Designing a minibinder against a bacterial putative Se/S carrier protein-like domain

The binder covers a patch of the target where a helix lies beside strands and adjoining loops, a surface that mixes hydrophobic side chains with small polar ones and a few charges. The target is a bacterial putative Se/S carrier protein-like domain-containing protein, possibly just one domain of it, and the binder is an 85-residue helical miniprotein. Every structure and binding outcome here is computed, and none is measured.

Target sequence: MTEYGVILFHTTSSVMRAEKLLTKADHTVKLIPTPRQFSSDCGIALRFDWSQYEQVKLVLDEARIETDAIHFLDTKRV

Starting binder: SNEFDFSGLEKETLRVLAGSVVKELAAAVGEPDEFKALFPDGPLSDEETRRAVRMVERIGRKYPEDERARGFVRMFEAAVEALNQ

Computed backbone of the complex, before any changes:
Amino acid sequence: MTEYGVILFHTTSSVMRAEKLLTKADHTVKLIPTPRQFSSDCGIALRFDWSQYEQVKLVLDEARIETDAIHFLDTKRV
Amino acid sequence: SNEFDFSGLEKETLRVLAGSVVKELAAAVGEPDEFKALFPDGPLSDEETRRAVRMVERIGRKYPEDERARGFVRMFEAAVEALNQ
Repeated sequence: MTEYGVILFHTTSSVMRAEKLLTKADHTVKLIPTPRQFSSDCGIALRFDWSQYEQVKLVLDEARIETDAIHFLDTKRV
Repeated sequence: SNEFDFSGLEKETLRVLAGSVVKELAAAVGEPDEFKALFPDGPLSDEETRRAVRMVERIGRKYPEDERARGFVRMFEAAVEALNQ
């Protein structure tokens, strides 16, 4: 079972810029509604493969894309 | 031509995206808060989407040289195009 992370952003513009950069860098990412357990300024977030966390973080840092948070996305709900 | 292509996104995601973009467009052009209040946070309903289409078209005509507004208009249009598929 693939484990996911989610990147939260302040604006849709930042989400779209990050999506383009990560796709260009061959990372599989998906636009999703911000999961309800998280608070964010933007209703759209970016889901990514958790195993790629370090590479994804490096891409965002090098591009100086400001993120709100990066969370492990727990698929087990209570 | 549109640099955004949201084909393949789920309908709920598209409705949330469309709502977020309308809210950000309103902020970008300095429209009254009533514009933002007409579109609640979260996914747009079908009726809200149709209303938003007309409002976004009007804003696009009112601010034809505003680069930020043009970007949001294109993003909104791509979301609606995907919703209609």

Each round mutates the baseline, the best design so far, and is compared with it. At the start, the binder's first helix rests Thr13, Val16 and Leu17 on the target's strands and holds target Thr12 through Glu24. Binder Phe4, Phe6 and Met75 gather around target Met16, while binder Glu10 forms a salt bridge with target Lys30.

1. V16L: keep or toss, going by predicted binding? Toss, as binding is expected to worsen. Binder Val16, in the first helix, sits against target Pro33, Gly43 and Ile44. Leucine keeps Pro33 and Ile44 but trades Gly43 for Ile32, and the binder shifts. New contacts form, including a hydrogen bond from binder Ser20 to target Thr12, but binder Phe4 leaves target Met16 and binder Leu9 leaves target Leu31. The longer side chain probably cannot fit without displacing the helix.

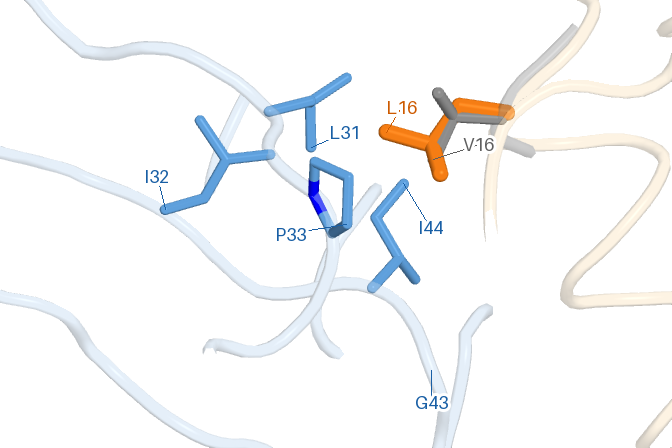
V16L near target Leu31, Ile32, Pro33, Gly43 and Ile44, with the old binder laid onto the new pose, the old side chain gray, the new one orange and target residues blue. Here and below, any dashes link polar atoms that lie close in one sampled model; the description keeps to bonds found in a majority of the models.

2. What does E24Q do to the predicted affinity? It lowers it sharply. Binder Glu24 leans on target Thr11 and Thr12 and hydrogen bonds to the backbone and side chain of Thr12. With glutamine, the binder has no reliable placement. Since the side chains are almost the same size, the lost charge is the likely cause: Thr12 begins a helix, where exposed backbone NH groups suit a carboxylate.

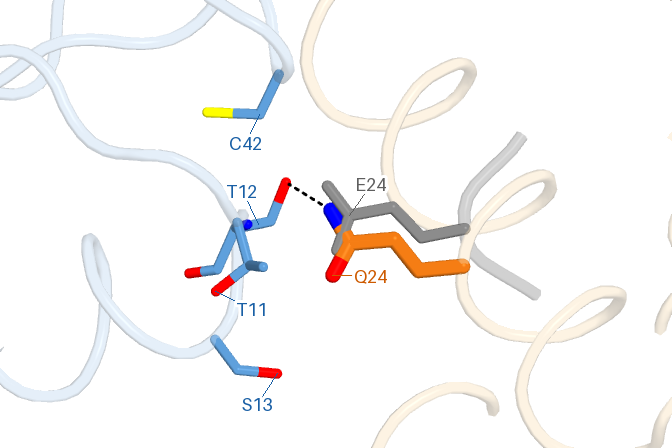
E24Q with target Thr11, Thr12, Ser13 and Cys42.

3. What is the verdict on E24D? Detrimental to predicted binding. Aspartate preserves the charge and the hydrogen bonding to target Thr12, but it is a carbon shorter and gives up glutamate's packing against Thr11 and Thr12. That may explain the drop in this setting, though the cost is smaller than with glutamine. The starting design remains the baseline.

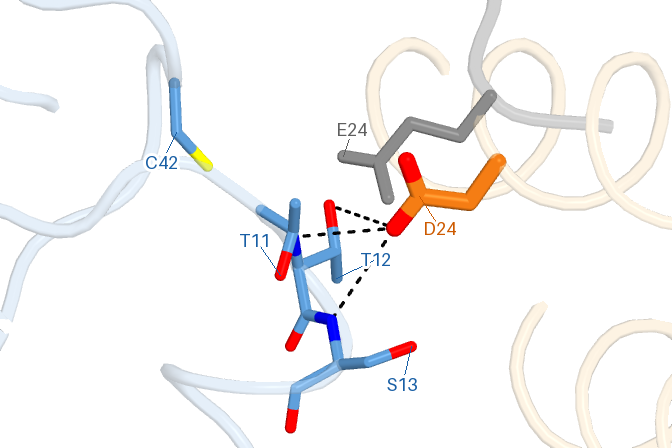
E24D with target Thr11, Thr12, Ser13 and Cys42.

4. Is the binder worse than the baseline after E3Q, F4M, V16W and M75V? Yes, it is predicted to bind far worse. In the baseline, binder Glu3 grazes target Lys20, Phe4 and Met75 lie on target Met16, and Val16 occupies the spot by target Pro33. The variant cannot be placed with confidence. Tryptophan may be too bulky, and the cover over Met16 may suffer, but no single mutation can be blamed.

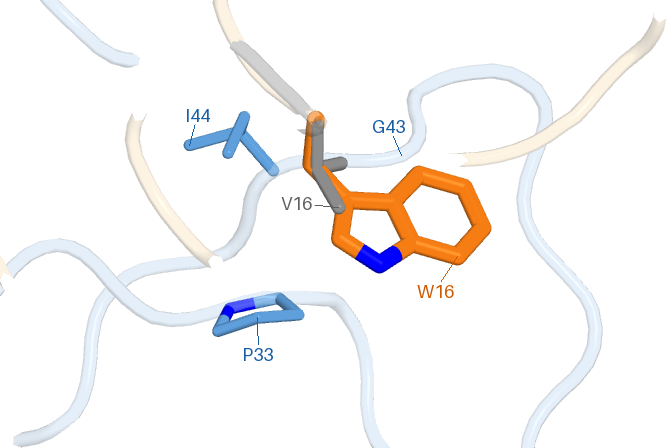
V16W with target Pro33, Gly43 and Ile44, the variant laid onto the earlier design's pose.

5. Should S20T be kept or tossed? Tossed, because predicted binding falls steeply. Binder Ser20, in the first helix, only brushes target Thr12, Gly43 and Ile44, yet threonine leaves the binding arrangement uncertain. Such light contacts do not explain so large a loss. Perhaps there is no room for the added methyl group, or the branched side chain sits poorly in the helix.

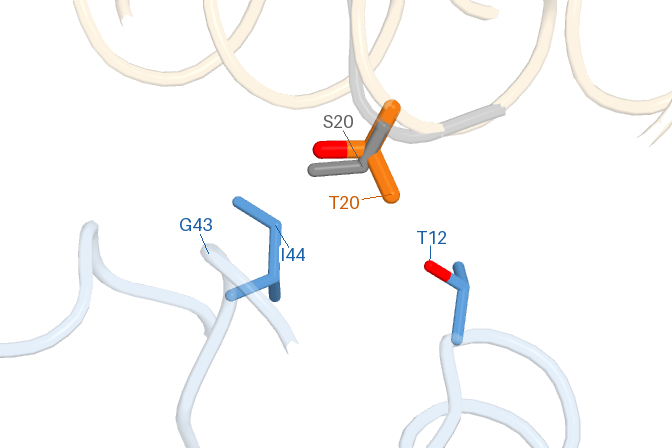
S20T with target Thr12, Gly43 and Ile44, the variant laid onto the earlier design's pose.

6. How do F6L and E24N affect the modelled affinity? It decreases greatly. Binder Phe6, in the N-terminal loop, spans target Met16 and Leu31, and leucine offers less surface for that job. Asparagine removes the charge beside target Thr12. No trustworthy complex emerges, which agrees with the glutamine result at position 24, although the loss of the ring may also contribute.

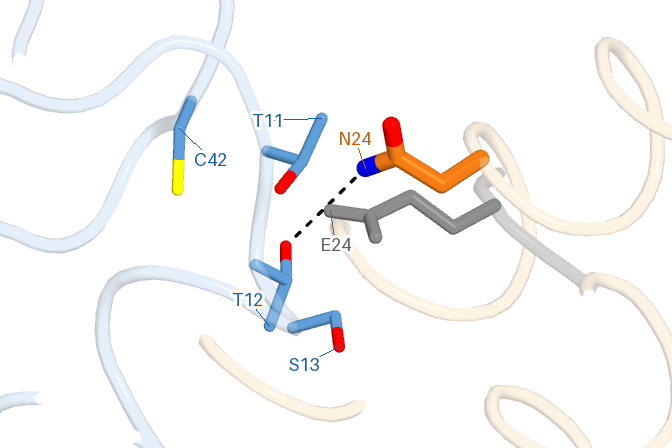
E24N with target Thr11, Thr12, Ser13 and Cys42.

7. And the verdict on G71E? Beneficial for predicted binding, so it enters the baseline. Position 71 is in the binder's fourth helix, and neither glycine nor glutamate makes lasting contact with the target here. The contacts therefore offer no explanation. Glutamate favors helices more than glycine does, so it may steady the helix that carries Met75.

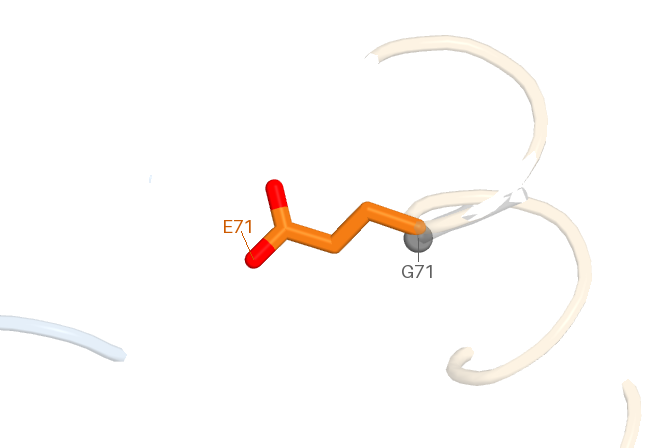
G71E, with no target residue near enough to be drawn.

8. Do P43I and F72Y make a worse binder than the baseline? No, it is predicted to bind better, and both are carried forward. Binder Pro43, in a loop, has no regular partner, whereas isoleucine reaches target Cys42. In the fourth helix, Phe72 skims target Ser13, and tyrosine skims Thr11 as well. Elsewhere, binder Val21 settles on target Thr12, while binder Glu71 hydrogen bonds to target Ser13 and Met75 rests against it. The wider footprint plausibly explains the gain, but the credit cannot be divided.

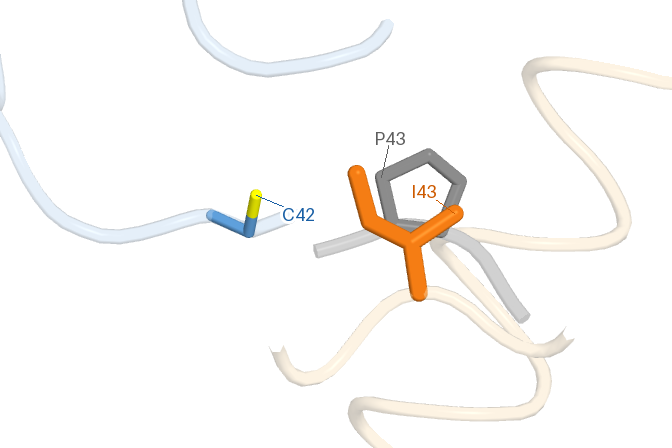
P43I with target Cys42.

9. V16A: keep or toss? Either would do, as predicted binding is about the same, and valine stays. Alanine touches target Pro33 but lets go of Gly43 and Ile44, and the binder's Phe4 and Phe6 lose some packing. In exchange, binder Ser20 hydrogen bonds to target Thr12, and binder Lys23 forms a salt bridge with target Asp41. These changes may offset each other, and the site seems to accept shrinking more readily than growth.

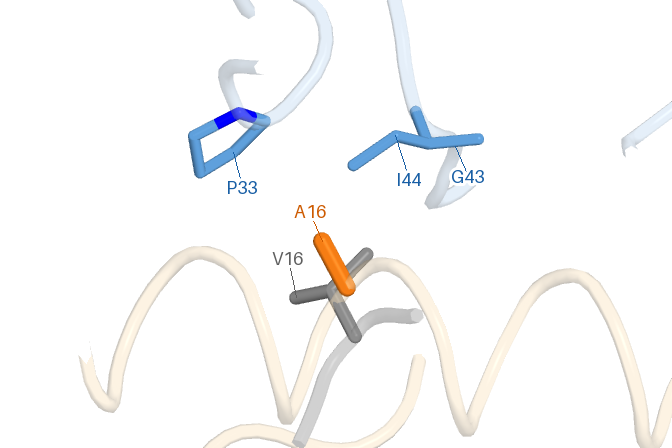
V16A with target Pro33, Gly43 and Ile44.

10. What effect do N2P, L9V, E24D and E77R have on the computed affinity? It increases, and all four join the baseline. Binder positions 2 and 77 have no stable target contact before or after, and Val9 only grazes target Leu31, where Leu9 was seated. Asp24 retains the hydrogen bonding to target Thr12 and this time also lies against Thr11. Binder Glu3 gains a backbone hydrogen bond to target Lys20, binder Thr13 meets target Leu31, and Tyr72 replaces Met75 against target Ser13. Aspartate alone was unfavorable in round 3, so either the changed surroundings suit it or the other mutations outweigh its cost.

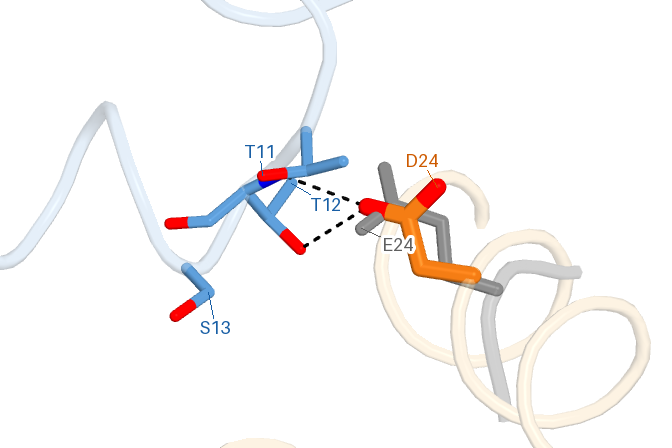
E24D with target Thr11, Thr12 and Ser13.

11. What is the verdict on V21A? Neutral in the prediction, so the baseline keeps valine. Binder Val21, in the first helix, presses on target Thr12. Alanine scarcely reaches it, and binder Asp24 also slips off target Thr11. The hydrogen bonding to Thr12 survives, which suggests that it matters more than the packing around it.

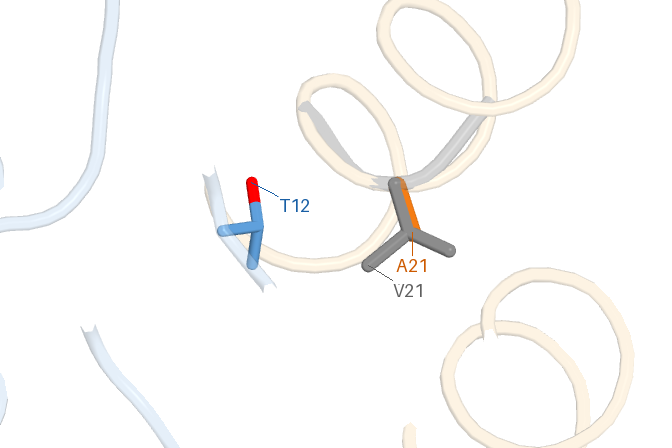
V21A with target Thr12.

12. Is binding worse than the baseline's after F6I, E10T, V16L and D24E? Yes, it is predicted to be much worse. Binder Ile6 has only a faint hold on target Met16 and Leu31, and Thr10 forfeits the salt bridge to target Lys30. Leu16 keeps target Pro33 and Ile44 but loses Gly43 and Cys42, which valine also reaches in this baseline. Binder Ile43 leaves Cys42 too, and binder Asp5 comes near the like charge of target Glu19. Glu24 regains packing on target Thr12, so the harm more likely comes from the other mutations.

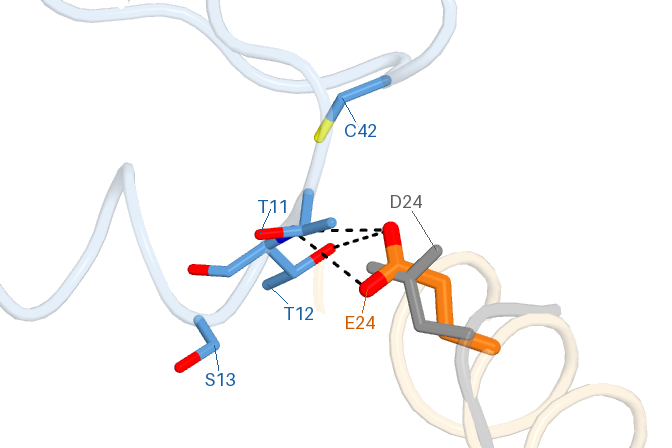
D24E with target Thr11, Thr12, Ser13 and Cys42.

13. Are E10F and I43Q ones to keep or toss? Toss, since expected binding worsens greatly. Phenylalanine cannot replace the salt bridge between binder Glu10 and target Lys30, and glutamine puts a polar group where binder Ile43 meets target Cys42. The variant finds no dependable position on the target. Either loss could matter, and this round does not separate them.

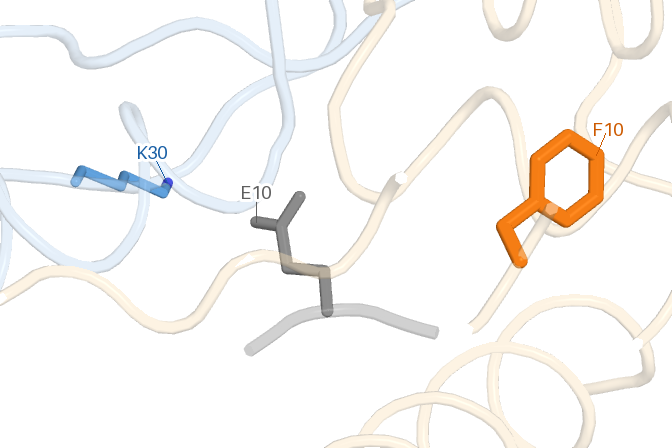
E10F with target Lys30, the variant laid onto the earlier design's pose.

14. How does the predicted affinity respond to V16I and V21N? It drops a long way. Isoleucine adds a carbon where binder Val16 nestles among target Pro33, Cys42, Gly43 and Ile44, and asparagine makes the contact with target Thr12 polar. The placement of the binder becomes doubtful. Crowding at position 16 would fit earlier rounds, but asparagine, a poor helix former, could be harmful even where alanine is tolerated.

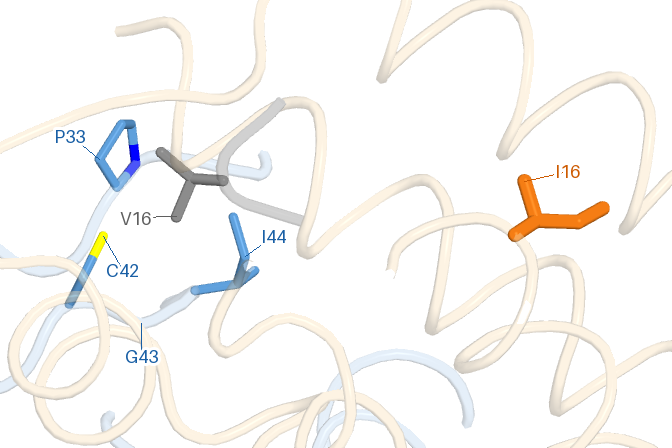
V16I with target Pro33, Cys42, Gly43 and Ile44, the variant laid onto the earlier design's pose.

15. What is the verdict on E3R, V16Y, L17I and I43L? Strongly detrimental to modelled binding. Binder Arg3 loses the backbone hydrogen bond to target Lys20. Tyr16 holds target Pro33 and Ile44 but not Cys42 or Gly43, and binder Leu43 also misses Cys42. Ile17 stays on target Ile44, as leucine does. New hydrogen bonds from binder Ser20 and Lys23 accompany the loss of the one between binder Glu71 and target Ser13. Bulk at position 16 is again a suspect, though it is not isolated.

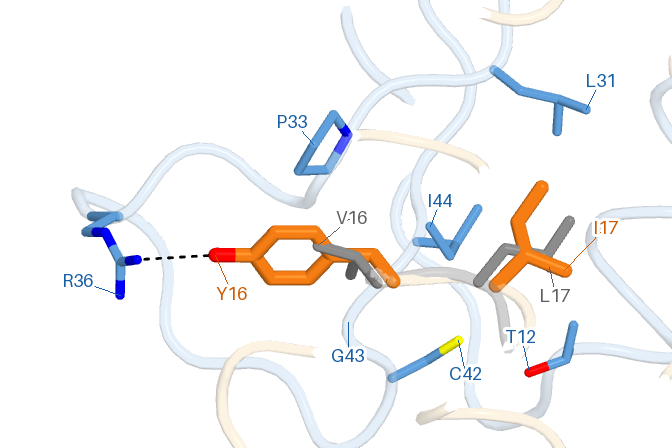
V16Y and L17I with target Thr12, Leu31, Pro33, Arg36, Cys42, Gly43 and Ile44.

16. Does L17M leave the binder worse than the baseline? No, it is predicted to bind about the same, and leucine stays. Binder Leu17 rests on target Ile44, and the longer, flexible methionine keeps that contact while extending to Thr12 and Leu31. The extra reach brings no clear gain, perhaps because ordering a flexible side chain has its own cost.

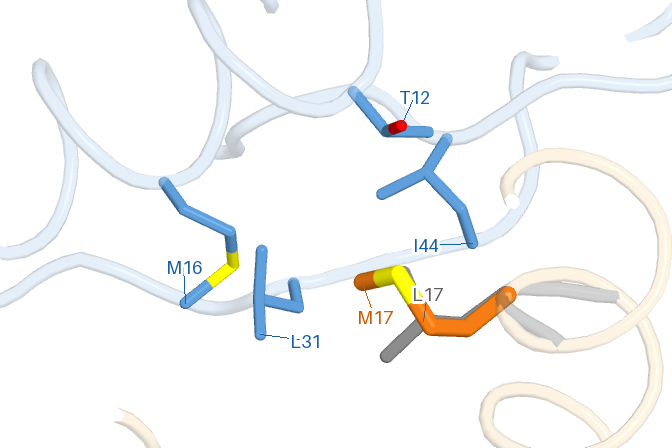
L17M with target Thr12, Met16, Leu31 and Ile44.

The best design is the one from round 10, carrying N2P, L9V, E24D, P43I, G71E, F72Y and E77R. It is predicted to bind far better than the starting binder, with a confidently modelled interface.

Final binder: SPEFDFSGVEKETLRVLAGSVVKDLAAAVGEPDEFKALFPDGILSDEETRRAVRMVERIGRKYPEDERAREYVRMFRAAVEALNQ

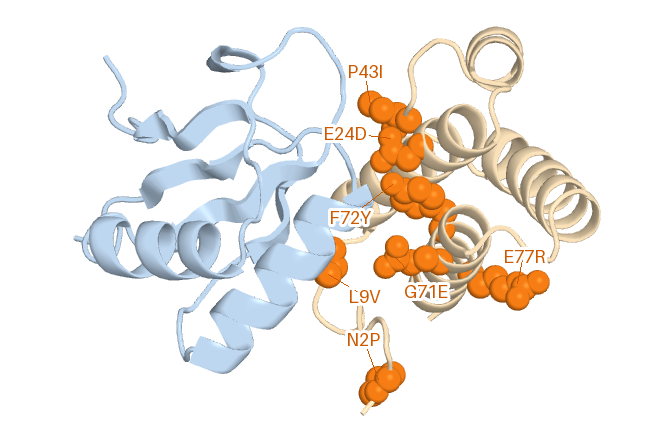
The whole final complex, with the target pale blue, the binder pale orange and the side chains that differ from the start as orange spheres.

What does this target want from a binder? The predictions favor an acidic side chain at binder position 24, hydrogen bonding to target Thr12. Glutamate does better in the starting design, aspartate serves in the final one, and neutral amides appear only in variants that fare badly. Along the same helix, they favor valine or alanine at 16, leucine or methionine at 17, serine over threonine at 20, and valine or alanine at 21. Binder Thr13 lies across target Leu31, Ile32 and Pro33 but is never varied.

Around that helix, the best model has Phe4, Phe6 and Met75 covering target Met16, Glu10 paired with target Lys30, and Ile43 on target Cys42. Glu71 and Tyr72 meet target Ser13, and Glu3 makes a backbone hydrogen bond to target Lys20. Of these, only Glu71 is tested alone, so support for the others is less direct. The predictions argue most clearly against enlarging positions 16 or 20 and against removing the charge at 24, and more tentatively against giving up the aromatic rings at 4 and 6 or the acid at 10.